Nanobody Substitutions Against a Rothia Acyl Carrier Protein

The starting design is a nanobody (VHH) that sits against a largely helical patch of an acyl carrier protein from Rothia, using its three CDR loops and part of its framework. Every structure and every change in binding described here is a prediction, not a measurement.

Target sequence: MSLDQLKELLASYLPQGSQDLDPFSSIFDAGLDSMGAFLLLDDLAAAGYQIEFTDFVAHPTLQFLREATA

Starting nanobody: QVQLVESGGGSVQAGGSLRLSCAASGYTFSIDVYAWFRQAPGKGDERVAVIDRSTGRTNYADSVKGRFTISQDNAKNTVYLQMNSLKPEDTALYYCASVGFPDRSTLSVNWGQGTQVTVSS

Modelled complex:
């Protein structure tokens, strides 16, 4: 998935939206909460992308998600 | 340090039921979410169910929807997984997780050691 596609998916999970989200910054710092982390990965699984929860927690960035969904 | 102790696993024939429990203790921050995961032979970990501790909101893997129910008793810091209509494909090590933020920047995940569920045909 592109950065723009990932930002669109993330927008509803973040209090300030995803427009200014830096690809290398922690998405948790941008406001993704514990339930949001699970629901985000469920949305990605529904789109056909299996991501281990522990891998995302260790690398909670748009860059990681882009690589994991390539 | 958080400790999670699972119980209630065992062997059951297909169509049967089991109820798993997970008791949490020793935490120094509020738990946001309890989750159940499973690891089947030759497969990666699968998130089975999740519950938001404060709101009671749940979400389930498609493979278990309508058969499994996650619930909680917050007075006992315990989460449950009711598993009905069990299939051989549900055979796995089931383990719980507690998830929260000890500070804003760090998501903390704490894992139990698991309880085995075996479903025979």
């Amino acid at each position: 998935m592109s950065l723009d596609q990932l930002k669109e998916l993330l927008a509803s999970y973040l209090p300030q939206g995803s427009q200014d989200l830096d690809p290398f910054s922690s998405i948790f710092d941008a406001g993704l909460d514990s339930m949001g982390a699970f629901l985000l990965l469920d949305d990605l699984a529904a789109a056909g992308y299996q991501i281990e929860f522990t891998d995302f927690v260790a690398h909670p960035t748009l860059q990681f998600l882009r690589e994991a969904t390539a | 340090q958080v400790q999670l102790v699972e119980s209630g696993g065992g062997s059951v024939q297909a169509g049967g039921s089991l109820r798993l429990s997970c008791a949490a203790s020793g935490y120094t921050f509020s738990i946001d979410v309890y989750a159940w995961f499973r690891q089947a032979p030759g497969k990666g970990d699968e998130r089975v169910a999740v519950i938001d501790r404060s709101t009671g909101r749940t979400n389930y893997a498609d493979s278990v929807k309508g058969r499994f129910t996650i619930s909680q008793d917050n007075a006992k810091n315990t989460v449950y997984l009711q598993m009905n209509s069990l299939k051989p494909e549900d055979t796995a090590l089931y383990y719980c997780a507690s998830v929260g933020f000890p500070d804003r920047s760090t998501l903390s995940v704490n894992w139990g050691q698991g309880t085995q569920v075996t479903v025979s045909s």

Residues are numbered sequentially along each chain, without an antibody numbering scheme. Target Phe38 is surrounded by binder Val33, Ala35, Phe37, Arg47, Val50 and Val99. In CDR3, Phe101, Leu107 and Val109 together cover target Phe28, Ser34, Phe53 and Val57. Binder Asp32 hydrogen-bonds to target Ser34, while target Asp42 forms a salt bridge with binder Arg47 and a hydrogen bond with binder Asn59.

Each round makes substitutions in the working design, the best nanobody so far, and is judged against it.

Round 1. What does p.Asn59Trp/p.Leu107Tyr, in CDR2 and CDR3, do to the starting design? Result: Predicted affinity is lower. Trp59 still rests on target Leu39 but lacks the hydrogen bond to Asp42. Tyr107 trades Leu107's contacts with target Phe28, Ser34 and Val57 for Phe53. The pose shifts, bringing binder Arg47 into a salt bridge with target Asp43 and taking binder Asp32 off target Ser34. The larger rings may fit poorly, but neither can be blamed individually.

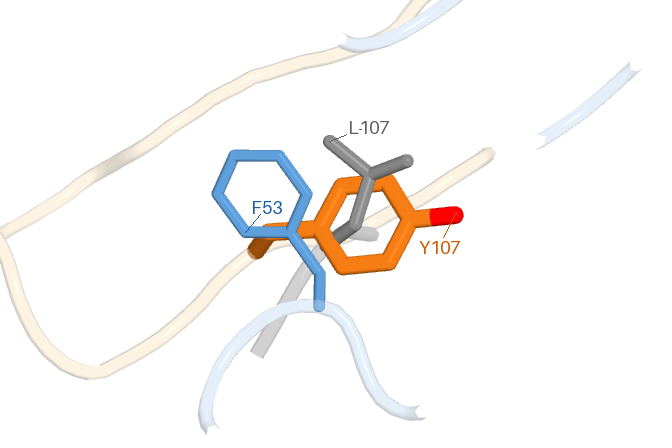
Close-up of p.Leu107Tyr near target Phe53, with the old binder laid onto the new pose, the old side chain in gray, the new one in orange and the target in blue. Only one of the repeated predictions is pictured each time, with dashes for its possible hydrogen bonds; the text counts only contacts that most of the models share.

Round 2. How does p.Thr58Leu fare in CDR2? Result: It underperforms badly in silico. Thr58 only grazes target Met35, yet the variant has no reliable docked structure. So slight a contact does not explain this; threonine may instead support the local backbone shape.

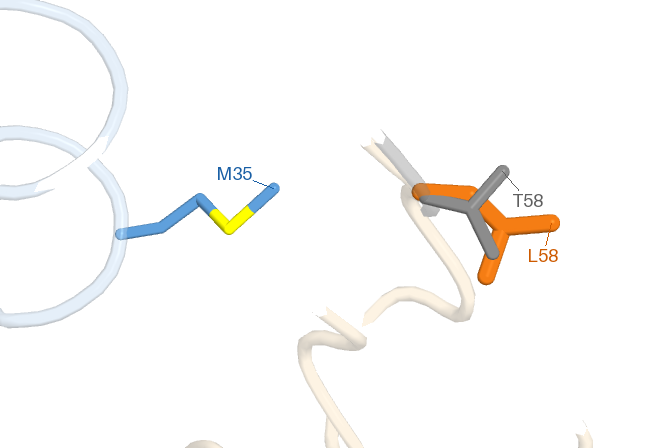
Close-up of p.Thr58Leu near target Met35, with the variant laid onto the earlier design's pose.

Round 3. What follows from p.Pro102Leu in CDR3? Result: The variant is predicted to bind better and becomes the working design. Neither proline nor leucine makes a consistent contact with the target here, so the gain has no direct explanation. Removing proline's backbone constraint might let the loop settle more favorably.

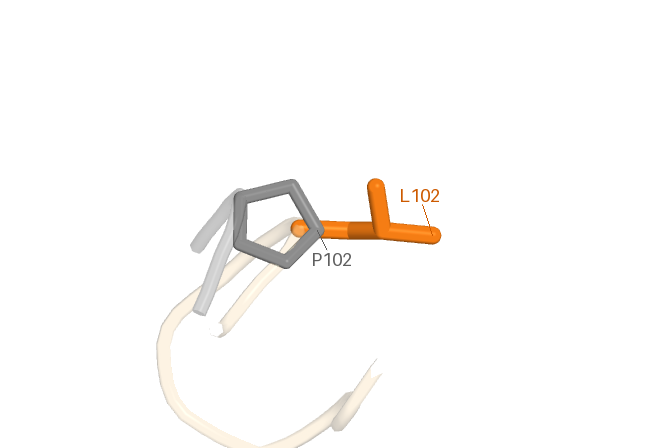
Close-up of p.Pro102Leu, with no target residue near enough to be drawn.

Round 4. What is the effect of adding a carbon to a CDR2 side chain with p.Val50Ile? Result: The substitution is expected to hurt. Ile50 keeps valine's contacts with target Met35 and Phe38 and also reaches Leu39. However, binder Arg47 loses its packing on target Leu41 and its hydrogen bonds to the backbone of Leu41 and Ile51. The extra bulk may disturb the neighboring fit more than the added contact repays.

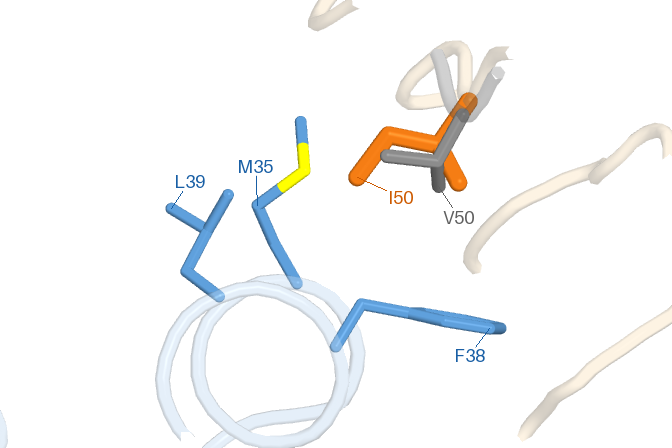
Close-up of p.Val50Ile with target Met35, Phe38 and Leu39.

Round 5. How does the CDR1 substitution p.Asp32Ser compare? Result: This variant is expected to be a weaker binder. Serine preserves the hydrogen bond to target Ser34 but no longer packs against it. The smaller side chain or the missing charge could be responsible, since the hydrogen bond alone does not maintain the predicted affinity.

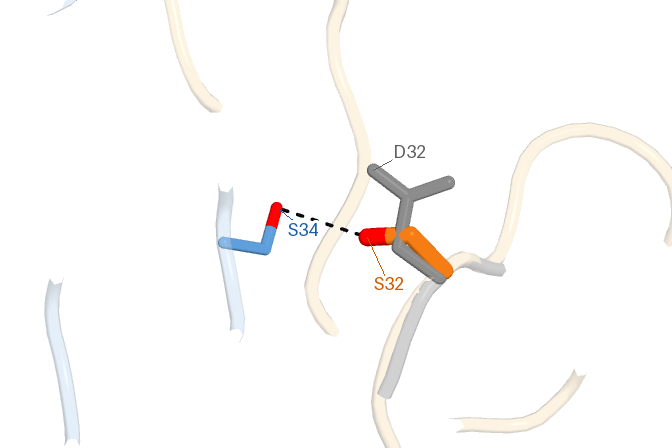
Close-up of p.Asp32Ser with target Ser34.

Round 6. What happens with p.Val33Thr/p.Asn59Pro, in CDR1 and CDR2? Result: The pair outperforms the working design in silico and is carried forward alongside Leu102. Val33 packs on target Ser34, Met35 and Phe38; the similarly shaped Thr33 keeps Met35 and uses its hydroxyl to hydrogen-bond to Ser34. Pro59 gives up the hydrogen bond to target Asp42 but lies against Met35 as well as Leu39, nonpolar partners that suit its ring. Binder Val99 gains contact with target Ser34 as binder Asp32 leaves it, and binder Arg47 loses its hydrogen bond to the target Leu41 backbone. Either substitution, or both, could supply the gain.

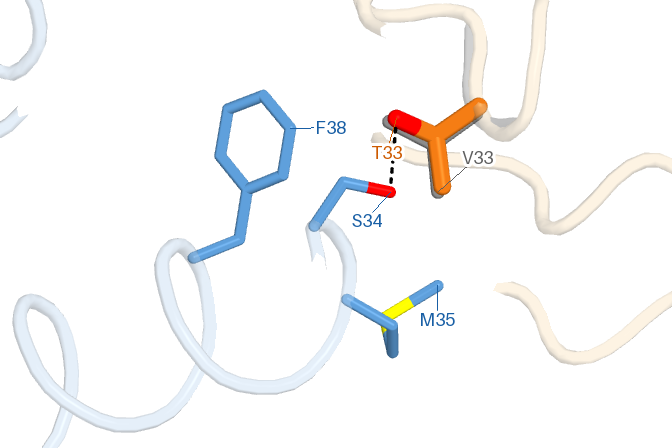
Close-up of p.Val33Thr with target Ser34, Met35 and Phe38.

Round 7. What comes of p.Phe29Ser/p.Pro59Asn, which alters CDR1 and restores the original residue at position 59? Result: Predicted affinity is about the same, and the working design stands. Binder position 29 has no stable target contact with either residue. Asn59 retains target Leu39 but loses Met35. This suggests that Pro59 is dispensable, although Ser29 could be masking an effect.

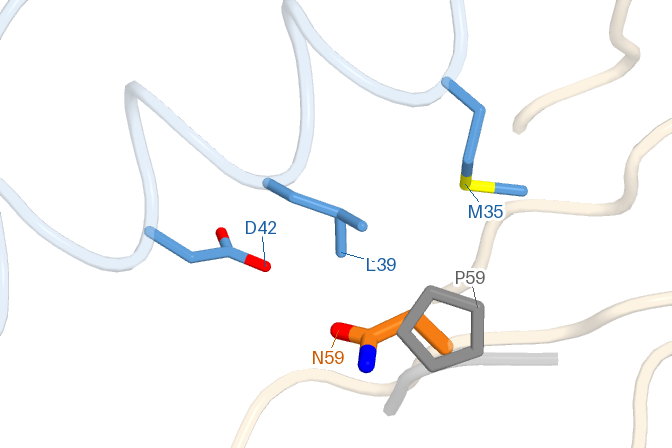
Close-up of p.Pro59Asn with target Met35, Leu39 and Asp42.

Round 8. How does CDR3 respond to p.Arg104Pro? Result: No clear change in binding is predicted, so Arg104 stays. Arginine and proline both merely brush target Phe28 and Asp29. Although that aspartate is nearby, the positive charge appears to contribute little.

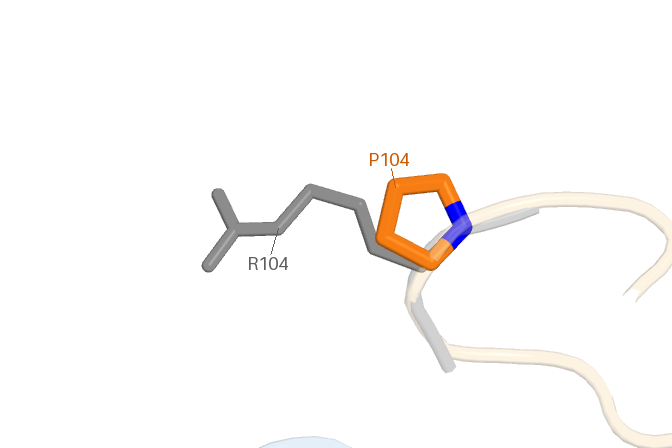
Close-up of p.Arg104Pro, with no target residue near enough to be drawn.

Round 9. What does an aromatic ring do in CDR2, introduced by p.Arg57Tyr? Result: The variant performs about equally in silico and is not adopted. Arg57 skims target Met35 and Leu39, whereas Tyr57 packs against both. A ring suits these nonpolar side chains, but the closer contact brings no evident benefit.

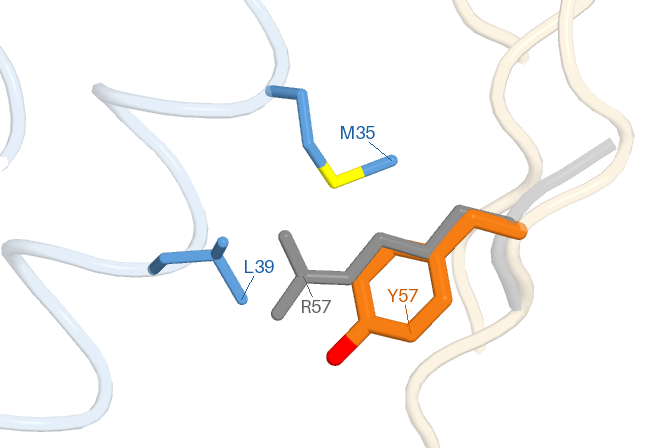
Close-up of p.Arg57Tyr with target Met35 and Leu39.

Round 10. What is the outcome of removing a CDR3 charge with p.Asp103Ser? Result: It is expected neither to help nor to hurt, and Asp103 remains. Neither side chain engages the target consistently, which fits a position with little role in the interface.

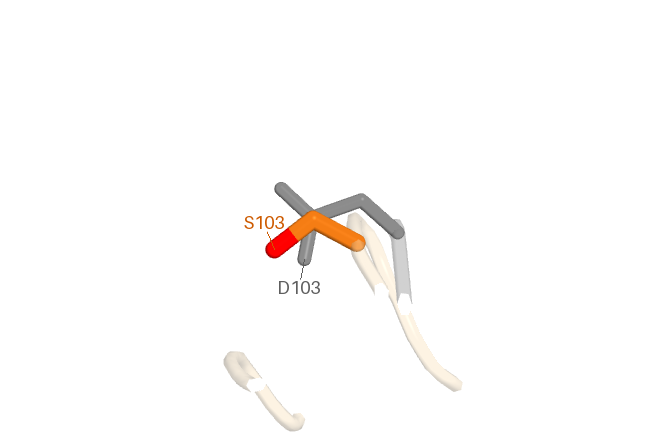
Close-up of p.Asp103Ser, with no target residue near enough to be drawn.

Round 11. How does p.Leu107Phe, exchanging one hydrophobic CDR3 residue for another, turn out? Result: Predicted affinity is far lower. Leu107 nestles among target Phe28, Ser34 and Val57, but with phenylalanine no dependable pose emerges. As the only substitution, it shows that hydrophobicity alone is insufficient in the model. The site probably suits leucine's size and branching better than a rigid ring, consistent with Tyr107 in round 1.

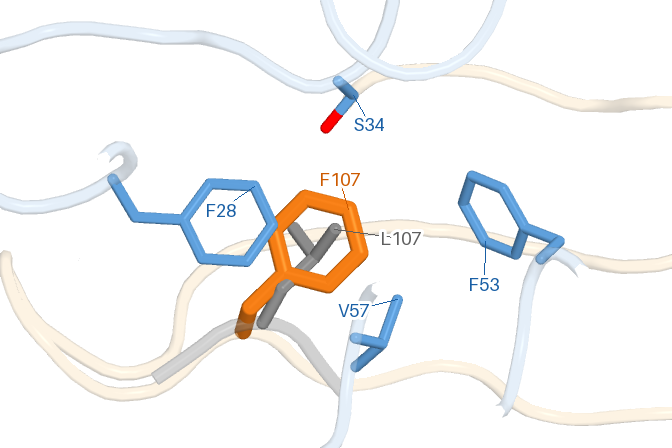
Close-up of p.Leu107Phe with target Phe28, Ser34, Phe53 and Val57.

Round 12. What results from the CDR2 pair p.Val50Thr/p.Pro59Asp? Result: The variant is predicted to bind much worse. Thr50 keeps target Met35 and Phe38 but brings a hydroxyl to this nonpolar surface. Asp59 retains target Leu39, loses Met35 and puts a negative charge near Asp42. Binder Thr33 also moves from target Met35 to Phe38, and binder Phe37 loses target Phe53. Charge repulsion and misplaced polarity are both plausible causes.

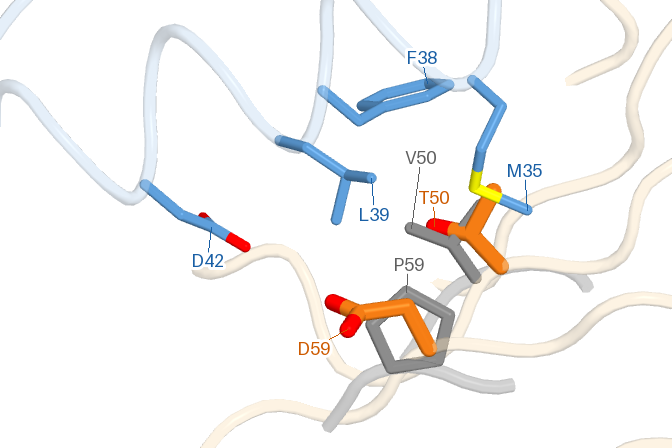
Close-up of p.Val50Thr/p.Pro59Asp with target Met35, Phe38, Leu39 and Asp42.

Round 13. How does a small polar residue fare in CDR3 with p.Arg104Ser? Result: Predicted binding is essentially unchanged, and the working design is kept. Like arginine, serine makes only glancing contact with target Phe28 and Asp29. Together with round 8, this points to a tolerant position at the rim.

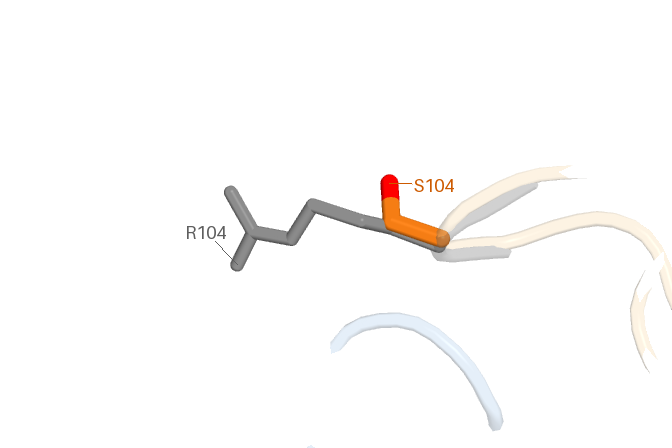
Close-up of p.Arg104Ser, with no target residue near enough to be drawn.

Round 14. What does p.Ile51Leu/p.Phe101Ile, in CDR2 and CDR3, produce? Result: A much weaker binder is expected. Binder position 51 stays at the fringe of target Met35, while Ile101 loses the packing of Phe101 on target Phe28 and Asp33. Binder Asp52 gains contact with target Met35, and binder Arg104 and Ser105 form backbone hydrogen bonds with target Asp29 and Ser26, respectively, without making up the loss. The missing ring is the likelier cause, though Leu51 may contribute.

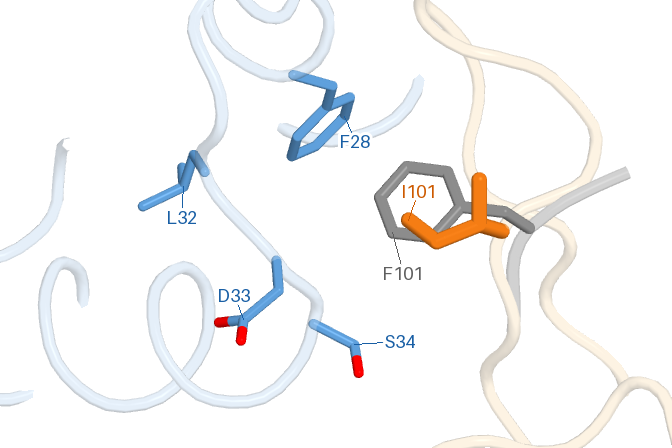
Close-up of p.Phe101Ile with target Phe28, Leu32, Asp33 and Ser34.

Round 15. What is the effect of p.Ala35Arg/p.Ser105Ala, in CDR1 and CDR3? Result: The pair is expected to hurt severely, and the model finds no convincing pose. In the working design, Ala35 sits against target Phe38, while Ser105 lies at the edge of target Ser26, Phe28 and Asp29. A long, charged arginine probably cannot fit in alanine's space, but the substitutions are not tested separately.

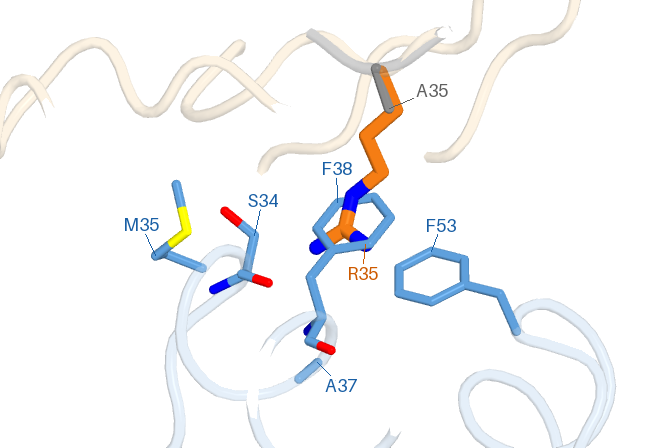
Close-up of p.Ala35Arg near target Ser34, Met35, Phe38 and Phe53, with the variant laid onto the earlier design's pose.

Round 16. How does p.Thr33Trp/p.Leu107Ser, enlarging a CDR1 residue and shrinking a CDR3 residue, compare? Result: It underperforms by a wide margin in silico, with no trustworthy placement on the target. Tryptophan may crowd the spot where Thr33 meets target Ser34 and Met35. Serine may be too small and polar to replace Leu107 against target Phe28 and Val57. Either could account for the outcome.

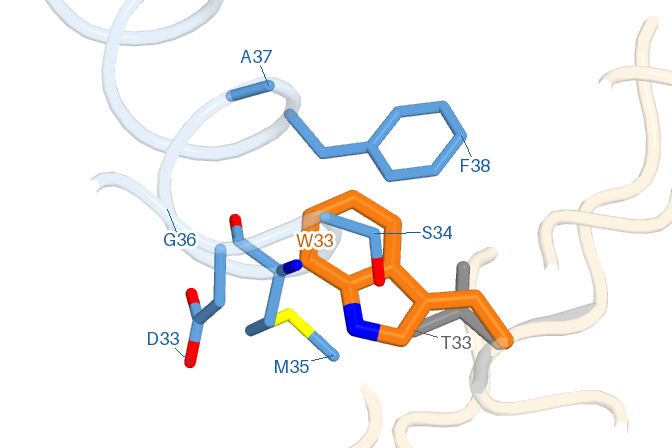
Close-up of p.Thr33Trp near target Asp33, Ser34, Met35 and Phe38, with the variant laid onto the earlier design's pose.

Round 17. What happens with p.Val50Leu/p.Leu107Thr, in CDR2 and CDR3? Result: Predicted affinity is much lower. Leu50 still contacts target Met35 and Phe38, but the shorter Thr107 keeps only Val57, losing Phe28 and Ser34. Binder Thr33 switches from target Met35 to Phe38, binder Phe37 loses target Phe53, and binder Phe101 loses target Asp33. Excess bulk at position 50 and too little at 107 may both play a part.

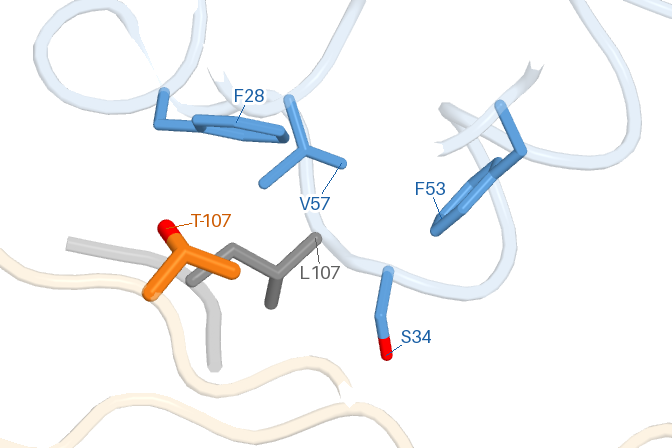
Close-up of p.Leu107Thr with target Phe28, Ser34, Phe53 and Val57.

The best design overall comes from round 6 and carries p.Val33Thr/p.Asn59Pro/p.Pro102Leu. It is predicted to bind far better than the starting design, with moderate confidence in the modelled interface.

Final nanobody: QVQLVESGGGSVQAGGSLRLSCAASGYTFSIDTYAWFRQAPGKGDERVAVIDRSTGRTPYADSVKGRFTISQDNAKNTVYLQMNSLKPEDTALYYCASVGFLDRSTLSVNWGQGTQVTVSS

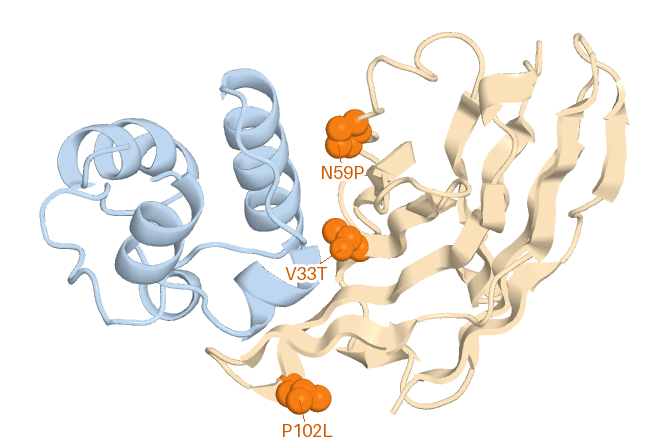
The whole final complex, with the target in pale blue, the binder in pale orange and the side chains changed by p.Val33Thr/p.Asn59Pro/p.Pro102Leu as orange spheres.

The predictions favor a closely fitted, mostly nonpolar surface over target Phe28, Met35, Phe38, Leu39, Phe53 and Val57. Binder Val50 and Leu107 are each preferred to every variant that replaces them, with single substitutions supporting both. Paired substitutions suggest keeping a small residue at 35 and an aromatic ring at 101. Binder Phe37, Val99, Val109 and Trp111 also pack on the target, and Arg47 pairs with target Asp42, but these positions are untested.

Near target Ser34, the predictions favor a compact hydrogen-bonding residue such as Thr33, seen here with either proline or asparagine at 59. They also favor Leu102 over proline, Thr58 over leucine and, before Thr33 is introduced, Asp32 over serine. Binder positions 57, 103 and 104 tolerate the replacements tried. The features to avoid appear to be extra bulk at 33, 35 and 50, an aromatic or small polar residue at 107, and a negative charge at 59 beside target Asp42.